# Mutating an antibody Fv against a DUF4258 domain-containing protein

The surface covered by this antibody combined a helix bearing a tryptophan, a following loop with a histidine and a phenylalanine, and several surrounding glutamates. It belonged to a DUF4258 domain-containing protein from unclassified Bacteroidota. All structures and outcomes here were computed rather than measured, and real binding may differ.

Target: MKTTRYFEEERPVKHPEVSREQAAWVAQHFEHQRVQSCGRIRRWAFVEELDHYVRVILLSDGETLHNAFVDSNPEPLR

Starting Fv: VH: QVQLVESGGGVVQPGRSLRLSCAASGFTFSDHYMHWIRQSPGKGLEWVAIIQPNTDVTYYADSVKGRFTISRDNSKNTLYLQMNSLRAEDTAVYYCAKTPPLGKKSYGGMDVWGQGTTVTVSS VL: DIQMTQSPSTLSTSVGDRVTITCRASQSVASFLAWYQQKPGKAPKLLIYKASTLQSGVPSRFSGSGSGTEFTLTISSLQPDDFATYYCQQVVHLFTFGQGTKLEIK

Predicted structure:
Amino acid sequence: MKTTRYFEEERPVKHPEVSREQAAWVAQHFEHQRVQSCGRIRRWAFVEELDHYVRVILLSDGETLHNAFVDSNPEPLR
Amino acid sequence: QVQLVESGGGVVQPGRSLRLSCAASGFTFSDHYMHWIRQSPGKGLEWVAIIQPNTDVTYYADSVKGRFTISRDNSKNTLYLQMNSLRAEDTAVYYCAKTPPLGKKSYGGMDVWGQGTTVTVSS
Amino acid sequence: DIQMTQSPSTLSTSVGDRVTITCRASQSVASFLAWYQQKPGKAPKLLIYKASTLQSGVPSRFSGSGSGTEFTLTISSLQPDDFATYYCQQVVHLFTFGQGTKLEIK
């Protein structure tokens, strides 16, 4: 998957618990997703190594990772 | 009892189209990621496409983007691959495969495969 | 794209041998790796997922190890039924198979 500069430079500092590989995996093996009004895409999957749901944020192309972090309150796919 | 059966393979000329089907039984089809994978003597196993169970989100290998379309009909428990603008390099045995259902430890492993259907693209 | 390279491409072995097959990824795939067995004329069969977890019904003589970029499949004591081609697959950045390792009778 492609990545933004924020994903590579800011995300690891702010969300060190989620690896690049875990984020890429969640983006492509997600359990549910929501499209934001701005066109960005939120996706969720459970990551066993973390014992938590992880949220990833993609750009509107569905191919570019922007953010990833542990999400204690994952939204269900409606 | 879990079974996937591909059909629709054949011999076609370059530039033509073909539609493959994959009939599923013995599991809740609508809960599963479905894949197409192809295999040829020259390129081995090559992943082709995935379709997500809940959202119709699809991804394709670069080699087929814009030419192939994966789709599913959950009411018929059937997966499809529409193959347009076929090329000699698309000659392969095409398999459908599933992963474990959502909420299970899928990790992307393809736990059940069909027997394959052969597509030959030649002049 | 992640490239997956297996070694060796062909391995001549005998029943009872310990067999080790390696799979190398061009970039880290963490533990998101699967192993498959394929016999002539048949579809691949899942052996191992998550690098080291045995699929249900797979004999315990099969084991997987590794993370990141280097992975191994080991058969502790080769049986006649184990002569086949083995493939690794990464599942992190879409899906990529290795080129396969053929196990042949010596």

Binder residues carry the prefix VH or VL, and unprefixed residues belong to the target. Numbering is sequential along each chain. Each mutant was built on and compared with the baseline, the best design up to that point.

## VL Val91Ile and VL Phe95Tyr

Both CDR-L3 positions initially met His29, VL Val91 through a backbone hydrogen bond and VL Phe95 through packing. Once isoleucine and tyrosine were introduced, the Fv became a tighter predicted binder and the new baseline.

VL Ile91 now rested against Trp25, while VL Tyr95 both packed against His29 and hydrogen-bonded to it. The extra methylene and hydroxyl together apparently outweighed the loss of a VH hydrogen bond to Glu31 and a salt bridge to Glu63.

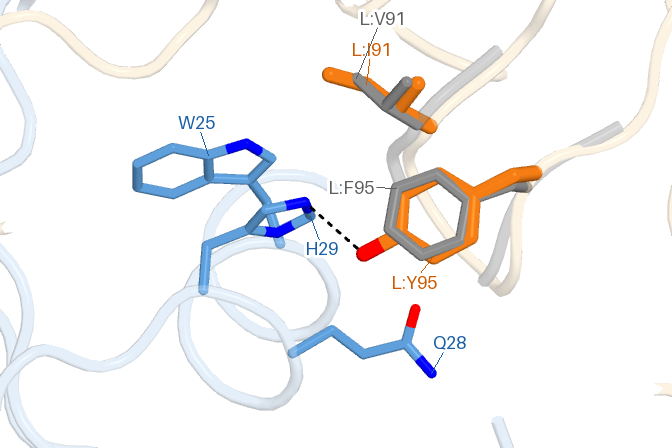
VL Val91Ile and VL Phe95Tyr, with old side chains in gray, new ones in orange, and target Trp25, Gln28 and His29 in blue. Here and below, any dashes link polar atoms that lie close in one sampled model; the text goes by what most predictions agree on, which may be fewer bonds.

## VH Tyr33Lys, VL Leu94Met and VL Tyr95Phe

VH Tyr33 in CDR-H1 lay against His29 and hydrogen-bonded to the backbone of His29 and Phe30. In CDR-L3, the VL Leu94 backbone bonded to Gln28, and VL Tyr95 to His29. The three mutations likely made the binder far looser than the baseline.

No reliable binding mode emerged. Placing a charge beside His29 while removing two hydroxyls may have been responsible.

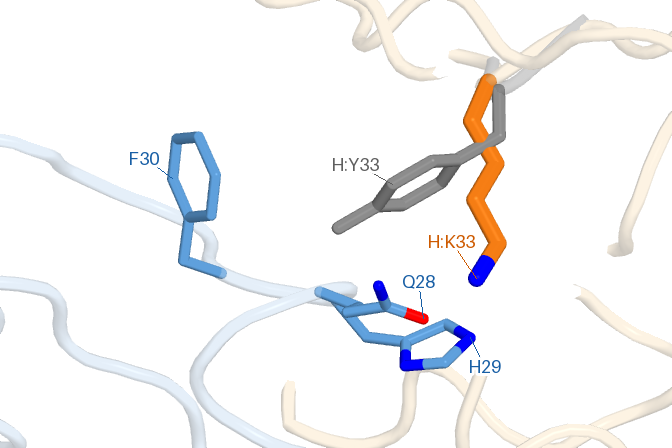
VH Tyr33Lys, laid onto the baseline pose, beside Gln28, His29 and Phe30.

## VH Thr55Val, VH Tyr107Lys and VL Val92Asn

VH Thr55 in CDR-H2 touched Phe30, and VL Val92 in CDR-L3 touched Glu21. VH Tyr107 in CDR-H3 spanned Trp25, Val47, Glu48 and Glu49, hydrogen-bonding to the last two. Predicted binding held roughly steady, and the baseline stayed.

VH Val55 lost steady contact, VH Lys107 kept only Trp25, and VL Asn92 still met Glu21. Either the lost contacts mattered little or the mutations offset one another.

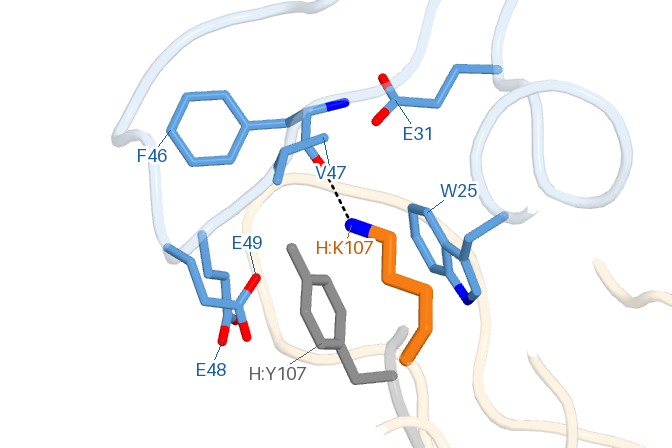
VH Tyr107Lys near Trp25, Val47, Glu48 and Glu49.

## VL Phe32Val

The ring of VL Phe32 in CDR-L1 covered Glu21, Gln22 and Trp25 on the helix. Computed affinity following the change to valine turned out much lower.

The Fv could no longer be placed with confidence. A short, branched side chain probably could not span a helical turn as the flat ring had.

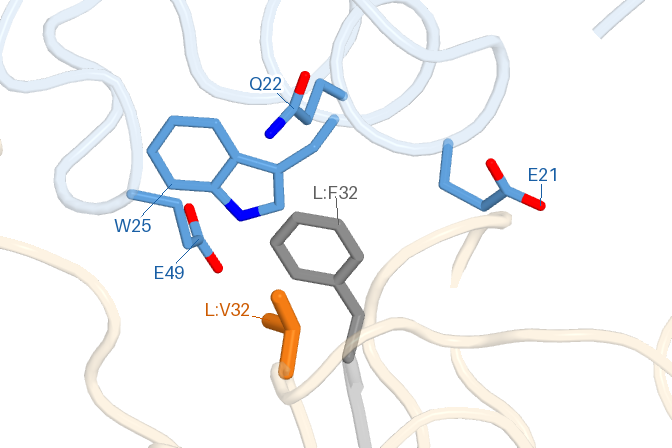
VL Phe32Val facing Glu21, Gln22 and Trp25.

## VH Lys104Arg

VH Lys104 in CDR-H3 had no consistent partner on the target. Given arginine, the mutant was expected to surpass the baseline in binding, and it was carried forward.

VH Arg104 packed against Phe46. Reaching this ring plausibly explained the gain, since long cationic side chains sit well on aromatic faces.

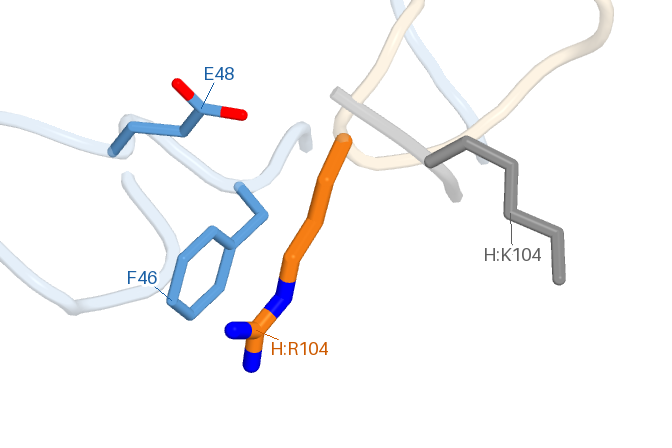
VH Lys104Arg beside Phe46 and Glu48.

## VH Ser106Asn, VH Tyr107Ile and VL Ala30Arg

In CDR-H3, VH Ser106 grazed Trp25 and VH Tyr107 engaged Trp25, Glu48 and Glu49. VL Ala30 in CDR-L1 sat against Glu21. With all three mutated, the Fv was predicted to bind far less strongly.

VH Asn106 made only glancing contacts, and VH Ile107 retained just Trp25. VL Arg30 gained a hydrogen bond to Ser19 and a salt bridge to Glu49, but VL Ser28 lost Glu21. The bulky arginine may have disturbed its own loop, although its effect was not isolated.

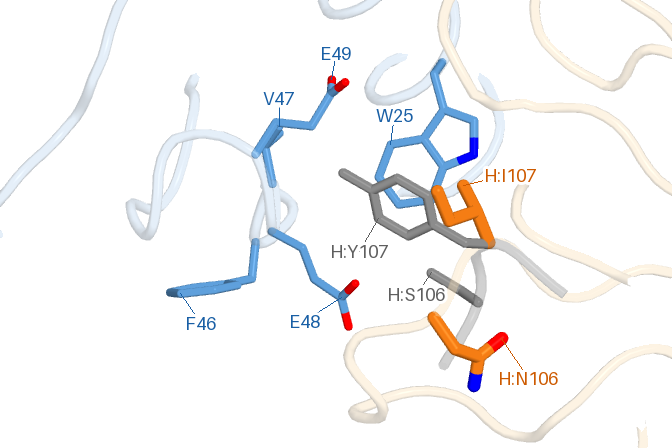
VH Tyr107Ile and VH Ser106Asn near Trp25, Glu48 and Glu49.

## VH Tyr33Met

VH Tyr33 still packed against His29 and bonded to the target loop's backbone. Once methionine was introduced, the Fv became a tighter modelled binder and replaced the baseline.

VH Met33 kept the packing without the hydrogen bonds, while VH Gln52 switched its hydrogen bond from the backbone of Phe30 to that of Gln28. A flexible, nonpolar side chain may have let the loops settle together more comfortably.

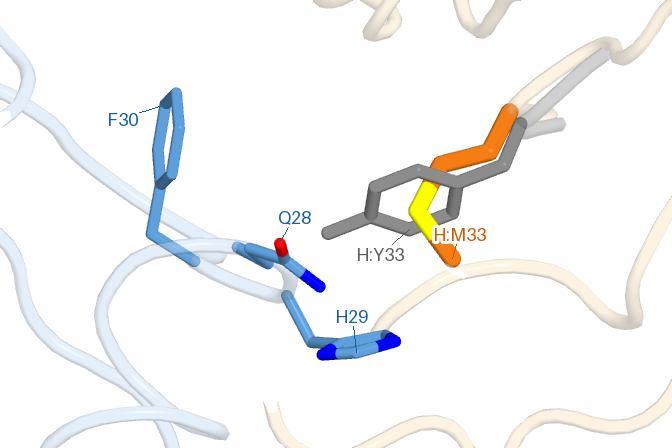
VH Tyr33Met beside Gln28, His29 and Phe30.

## VH Tyr59Gln, VL Phe32Tyr and VL Val92Met

VH Tyr59 in CDR-H2 hydrogen-bonded to Arg43 and the Gly62 backbone, VL Phe32 covered the helix, and VL Val92 touched Glu21. These mutations likely made the binder tighter, and all three were kept.

VH Gln59 gave up both bonds and merely brushed Gln28. VL Tyr32 preserved the ring's contacts, and VL Met92 reached Ala24 as well as Glu21, although VL Ile91 left Trp25. The methionine's longer reach may have helped, but the gain belonged to the set.

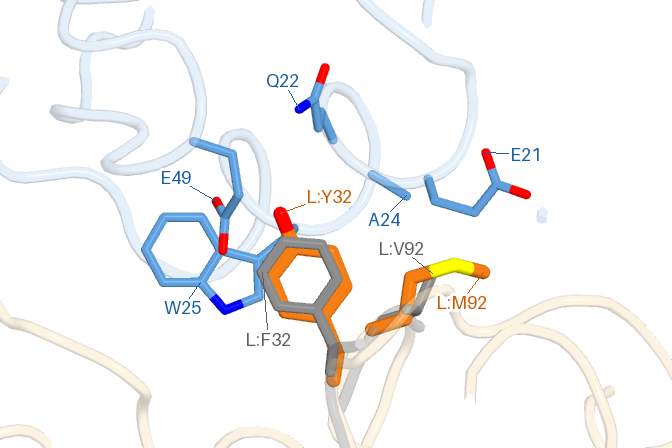
VL Phe32Tyr and VL Val92Met against Glu21, Gln22, Ala24 and Trp25.

## VL Tyr32Gly

Glycine removed the whole side chain lying across Glu21, Gln22 and Trp25. Predicted binding deteriorated sharply versus the baseline.

As with valine, no dependable complex was found, which suggested that the ring anchored CDR-L1 on the helix.

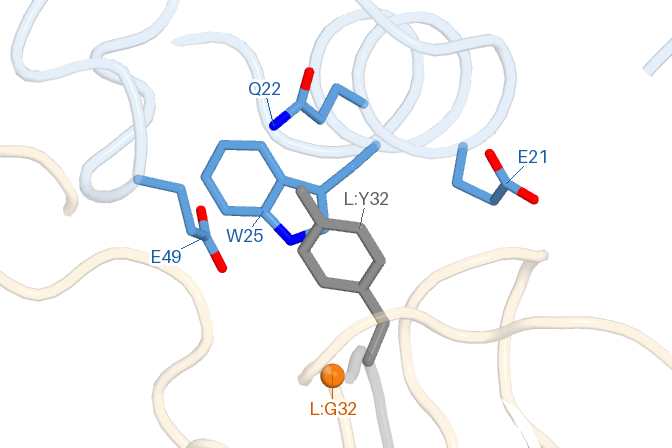
VL Tyr32Gly opposite Glu21, Gln22 and Trp25.

## VH Gln52Ser and VL Tyr95Asn

VH Gln52 in CDR-H2 bonded to the Gln28 backbone and leaned on Phe30. VL Tyr95 packed against and hydrogen-bonded to both Gln28 and His29. Modelled affinity following the two mutations turned out far lower.

The Fv's placement became uncertain. Both replacements were polar but shorter, so they probably could not reach the same partners.

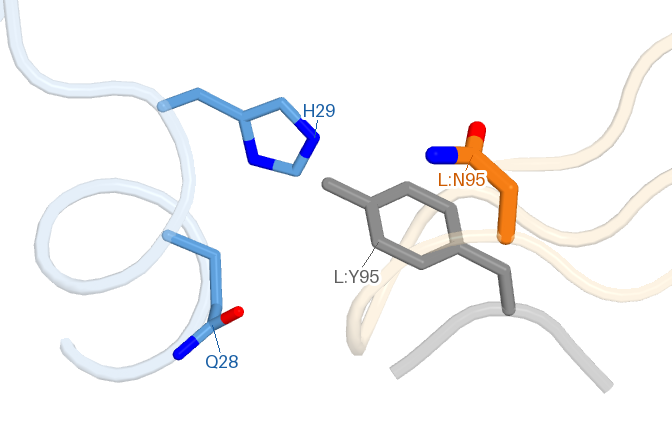
VL Tyr95Asn beside Gln28 and His29.

## VH Gly103Tyr

VH Gly103 in CDR-H3 only skimmed Glu31. Given tyrosine, the mutant was expected to roughly equal the baseline in binding, and it was not adopted.

The ring also just skimmed Glu31, so this position seemed to offer room without useful packing.

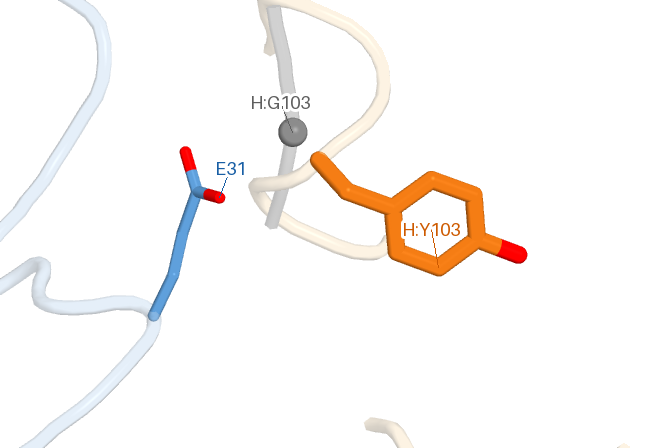
VH Gly103Tyr near Glu31.

## VL Met92Leu

VL Met92 lay against Glu21 and Ala24. With leucine in its place, the Fv was predicted to bind much less strongly.

VL Leu92 kept both contacts and added Trp25, but packing was lost between VL Ser28 and Glu21, VL Tyr32 and Gln22, and VL His93 and Met1. Leucine's shape may have displaced its neighbours, a cost invisible from its own contacts.

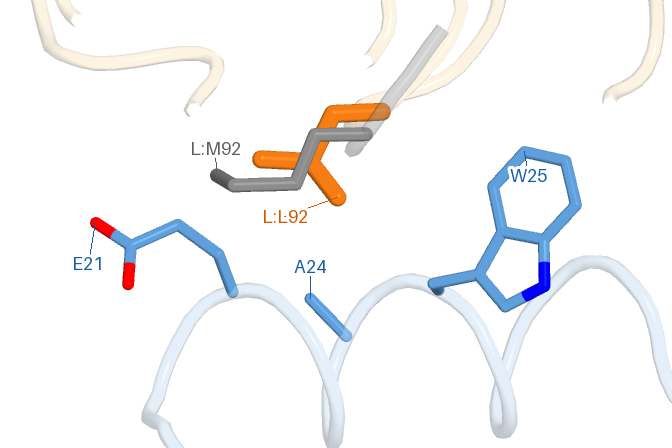
VL Met92Leu against Glu21, Ala24 and Trp25.

## VH Leu102Ala and VH Arg104Leu

In CDR-H3, VH Leu102 rested on Glu31 and VH Arg104 on Phe46. Once alanine and leucine were introduced, the Fv became a far weaker predicted binder.

It had no well-defined position on the target. Shortening both side chains may have removed two supports of this loop at once.

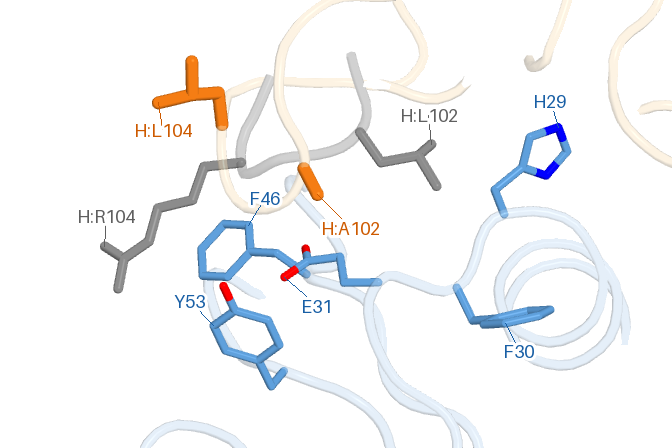
VH Leu102Ala and VH Arg104Leu near Phe30, Glu31 and Phe46.

## VH Arg104Lys

This mutation returned the residue on Phe46 to lysine. It likely left the binder neither appreciably tighter nor looser, and arginine stayed.

Unlike in the earlier background, lysine now reached Phe46 too. The contact therefore seemed to matter more than which long, basic residue supplied it.

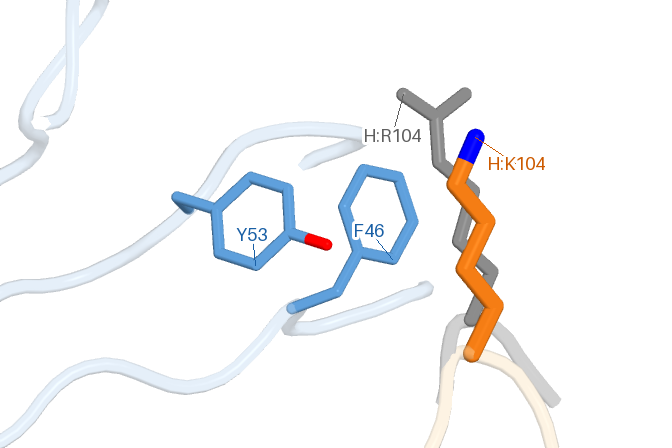
VH Arg104Lys beside Phe46 and Tyr53.

## VH Met33Lys, VH Gln59Tyr and VL Leu94Met

VH Met33 packed against His29, VH Gln59 brushed Gln28, and the VL Leu94 backbone bonded to Gln28. Computed binding deteriorated greatly versus the baseline.

No trustworthy arrangement was obtained. Earlier baselines had accommodated VH Tyr59, so VH Lys33 and VL Met94 were the likelier causes, but those two were never tested apart.

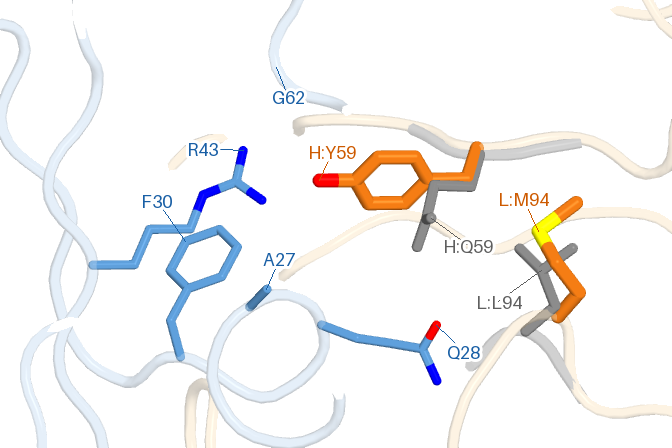
VH Gln59Tyr and VL Leu94Met, laid onto the baseline pose, near Gln28, Arg43 and Gly62.

## VH Gly103Asn, VL Tyr32Phe and VL Tyr95Lys

VH Gly103 skimmed Glu31, VL Tyr32 covered the helix, and VL Tyr95 held Gln28 and His29. Predicted affinity following these mutations turned out lower.

VH Asn103 gained a hydrogen bond to Glu31, and VL Phe32 kept the helix contacts. VL Lys95, however, retained only a bond to His29, while VL Ile91 lost Gln28 and VH Arg104 lost Phe46. These losses perhaps outweighed the new hydrogen bonds, which also included ones to Arg20 and Trp25.

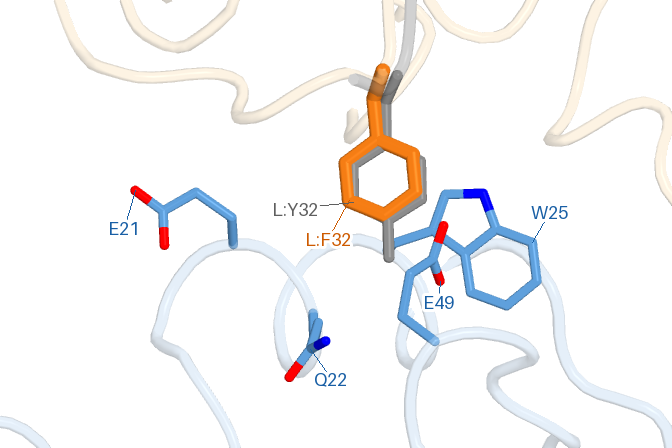
VL Tyr32Phe facing Glu21, Gln22 and Trp25.

## VL Ser28His

VL Ser28 in CDR-L1 touched and hydrogen-bonded to Glu21. Given histidine, the mutant was expected to fall far short of the baseline in binding.

Histidine kept both interactions, while VL Met92 lost Ala24 and VH Tyr107 gained Glu48. These small shifts did not explain so large a drop.

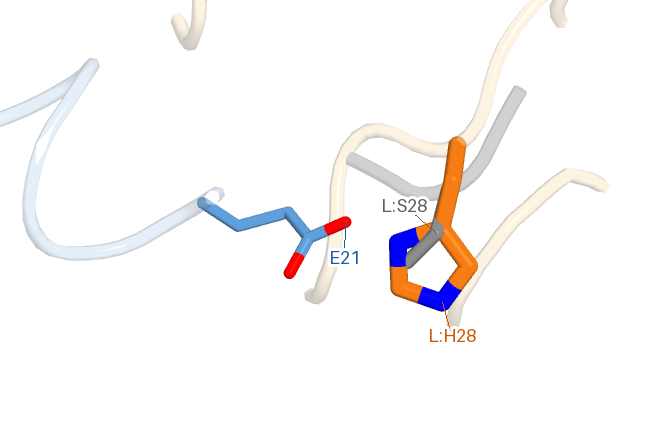
VL Ser28His beside Glu21.

## VH Arg104Ser and VL Tyr32Met

VH Arg104 lay on Phe46, and VL Tyr32 on Glu21, Gln22 and Trp25. With serine and methionine there, the Fv was predicted to bind far less strongly.

No convincing complex formed. Serine was probably too short to reach Phe46, and methionine may have been a poor substitute for a ring, but either could have dominated.

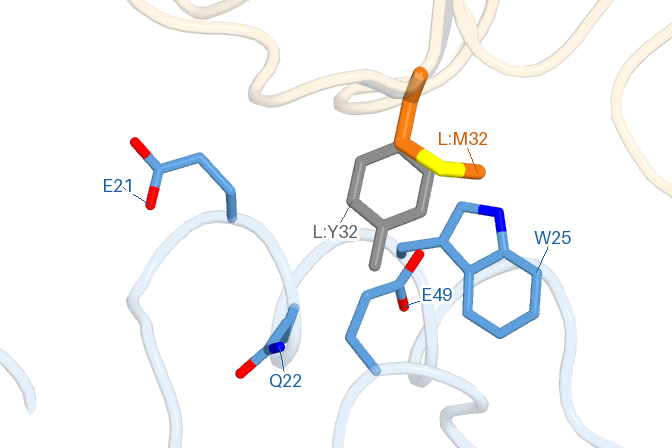
VL Tyr32Met, laid onto the baseline pose, near Glu21, Gln22 and Trp25.

## The final design and the target's preferences

The best design carried VH Tyr33Met, VH Tyr59Gln, VH Lys104Arg, VL Phe32Tyr, VL Val91Ile, VL Val92Met and VL Phe95Tyr. It was predicted to bind far better than the starting Fv, through a confidently modelled interface.

Final Fv: VH: QVQLVESGGGVVQPGRSLRLSCAASGFTFSDHMMHWIRQSPGKGLEWVAIIQPNTDVTQYADSVKGRFTISRDNSKNTLYLQMNSLRAEDTAVYYCAKTPPLGRKSYGGMDVWGQGTTVTVSS VL: DIQMTQSPSTLSTSVGDRVTITCRASQSVASYLAWYQQKPGKAPKLLIYKASTLQSGVPSRFSGSGSGTEFTLTISSLQPDDFATYYCQQIMHLYTFGQGTKLEIK

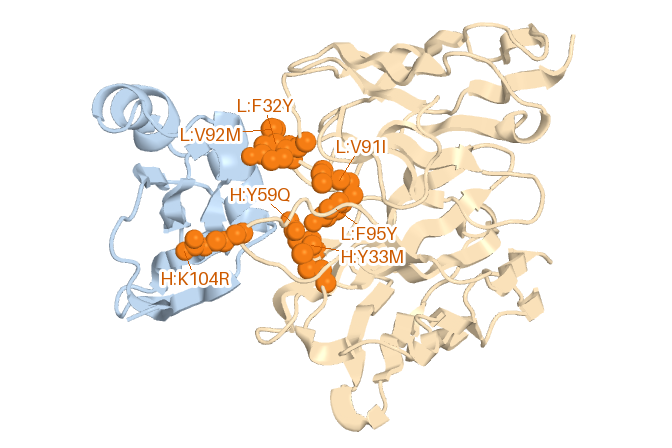
The final complex, with the target in pale blue, the binder in pale orange and the mutated side chains as orange spheres.

On the helix, the predictions favored an aromatic ring at VL 32 across Glu21, Gln22 and Trp25, with serine at VL 28 and methionine at VL 92. Around Gln28, His29 and Phe30, they favored methionine at VH 33 and, on evidence from combined mutations, tyrosine at VL 95 and glutamine at VH 52. In CDR-H3, they favored a long, basic residue at VH 104 reaching Phe46, alongside VH Leu102 on Glu31.

The clearest changes to avoid were removing the VL 32 ring and introducing VL Leu92 or VL His28. Combinations that put lysine at VH 33, removed the VL 95 ring, or shortened VH 102 and VH 104 were also disfavored. Overall, the predictions favored well-fitted packing across the helix and adjoining loop over simply adding polar contacts.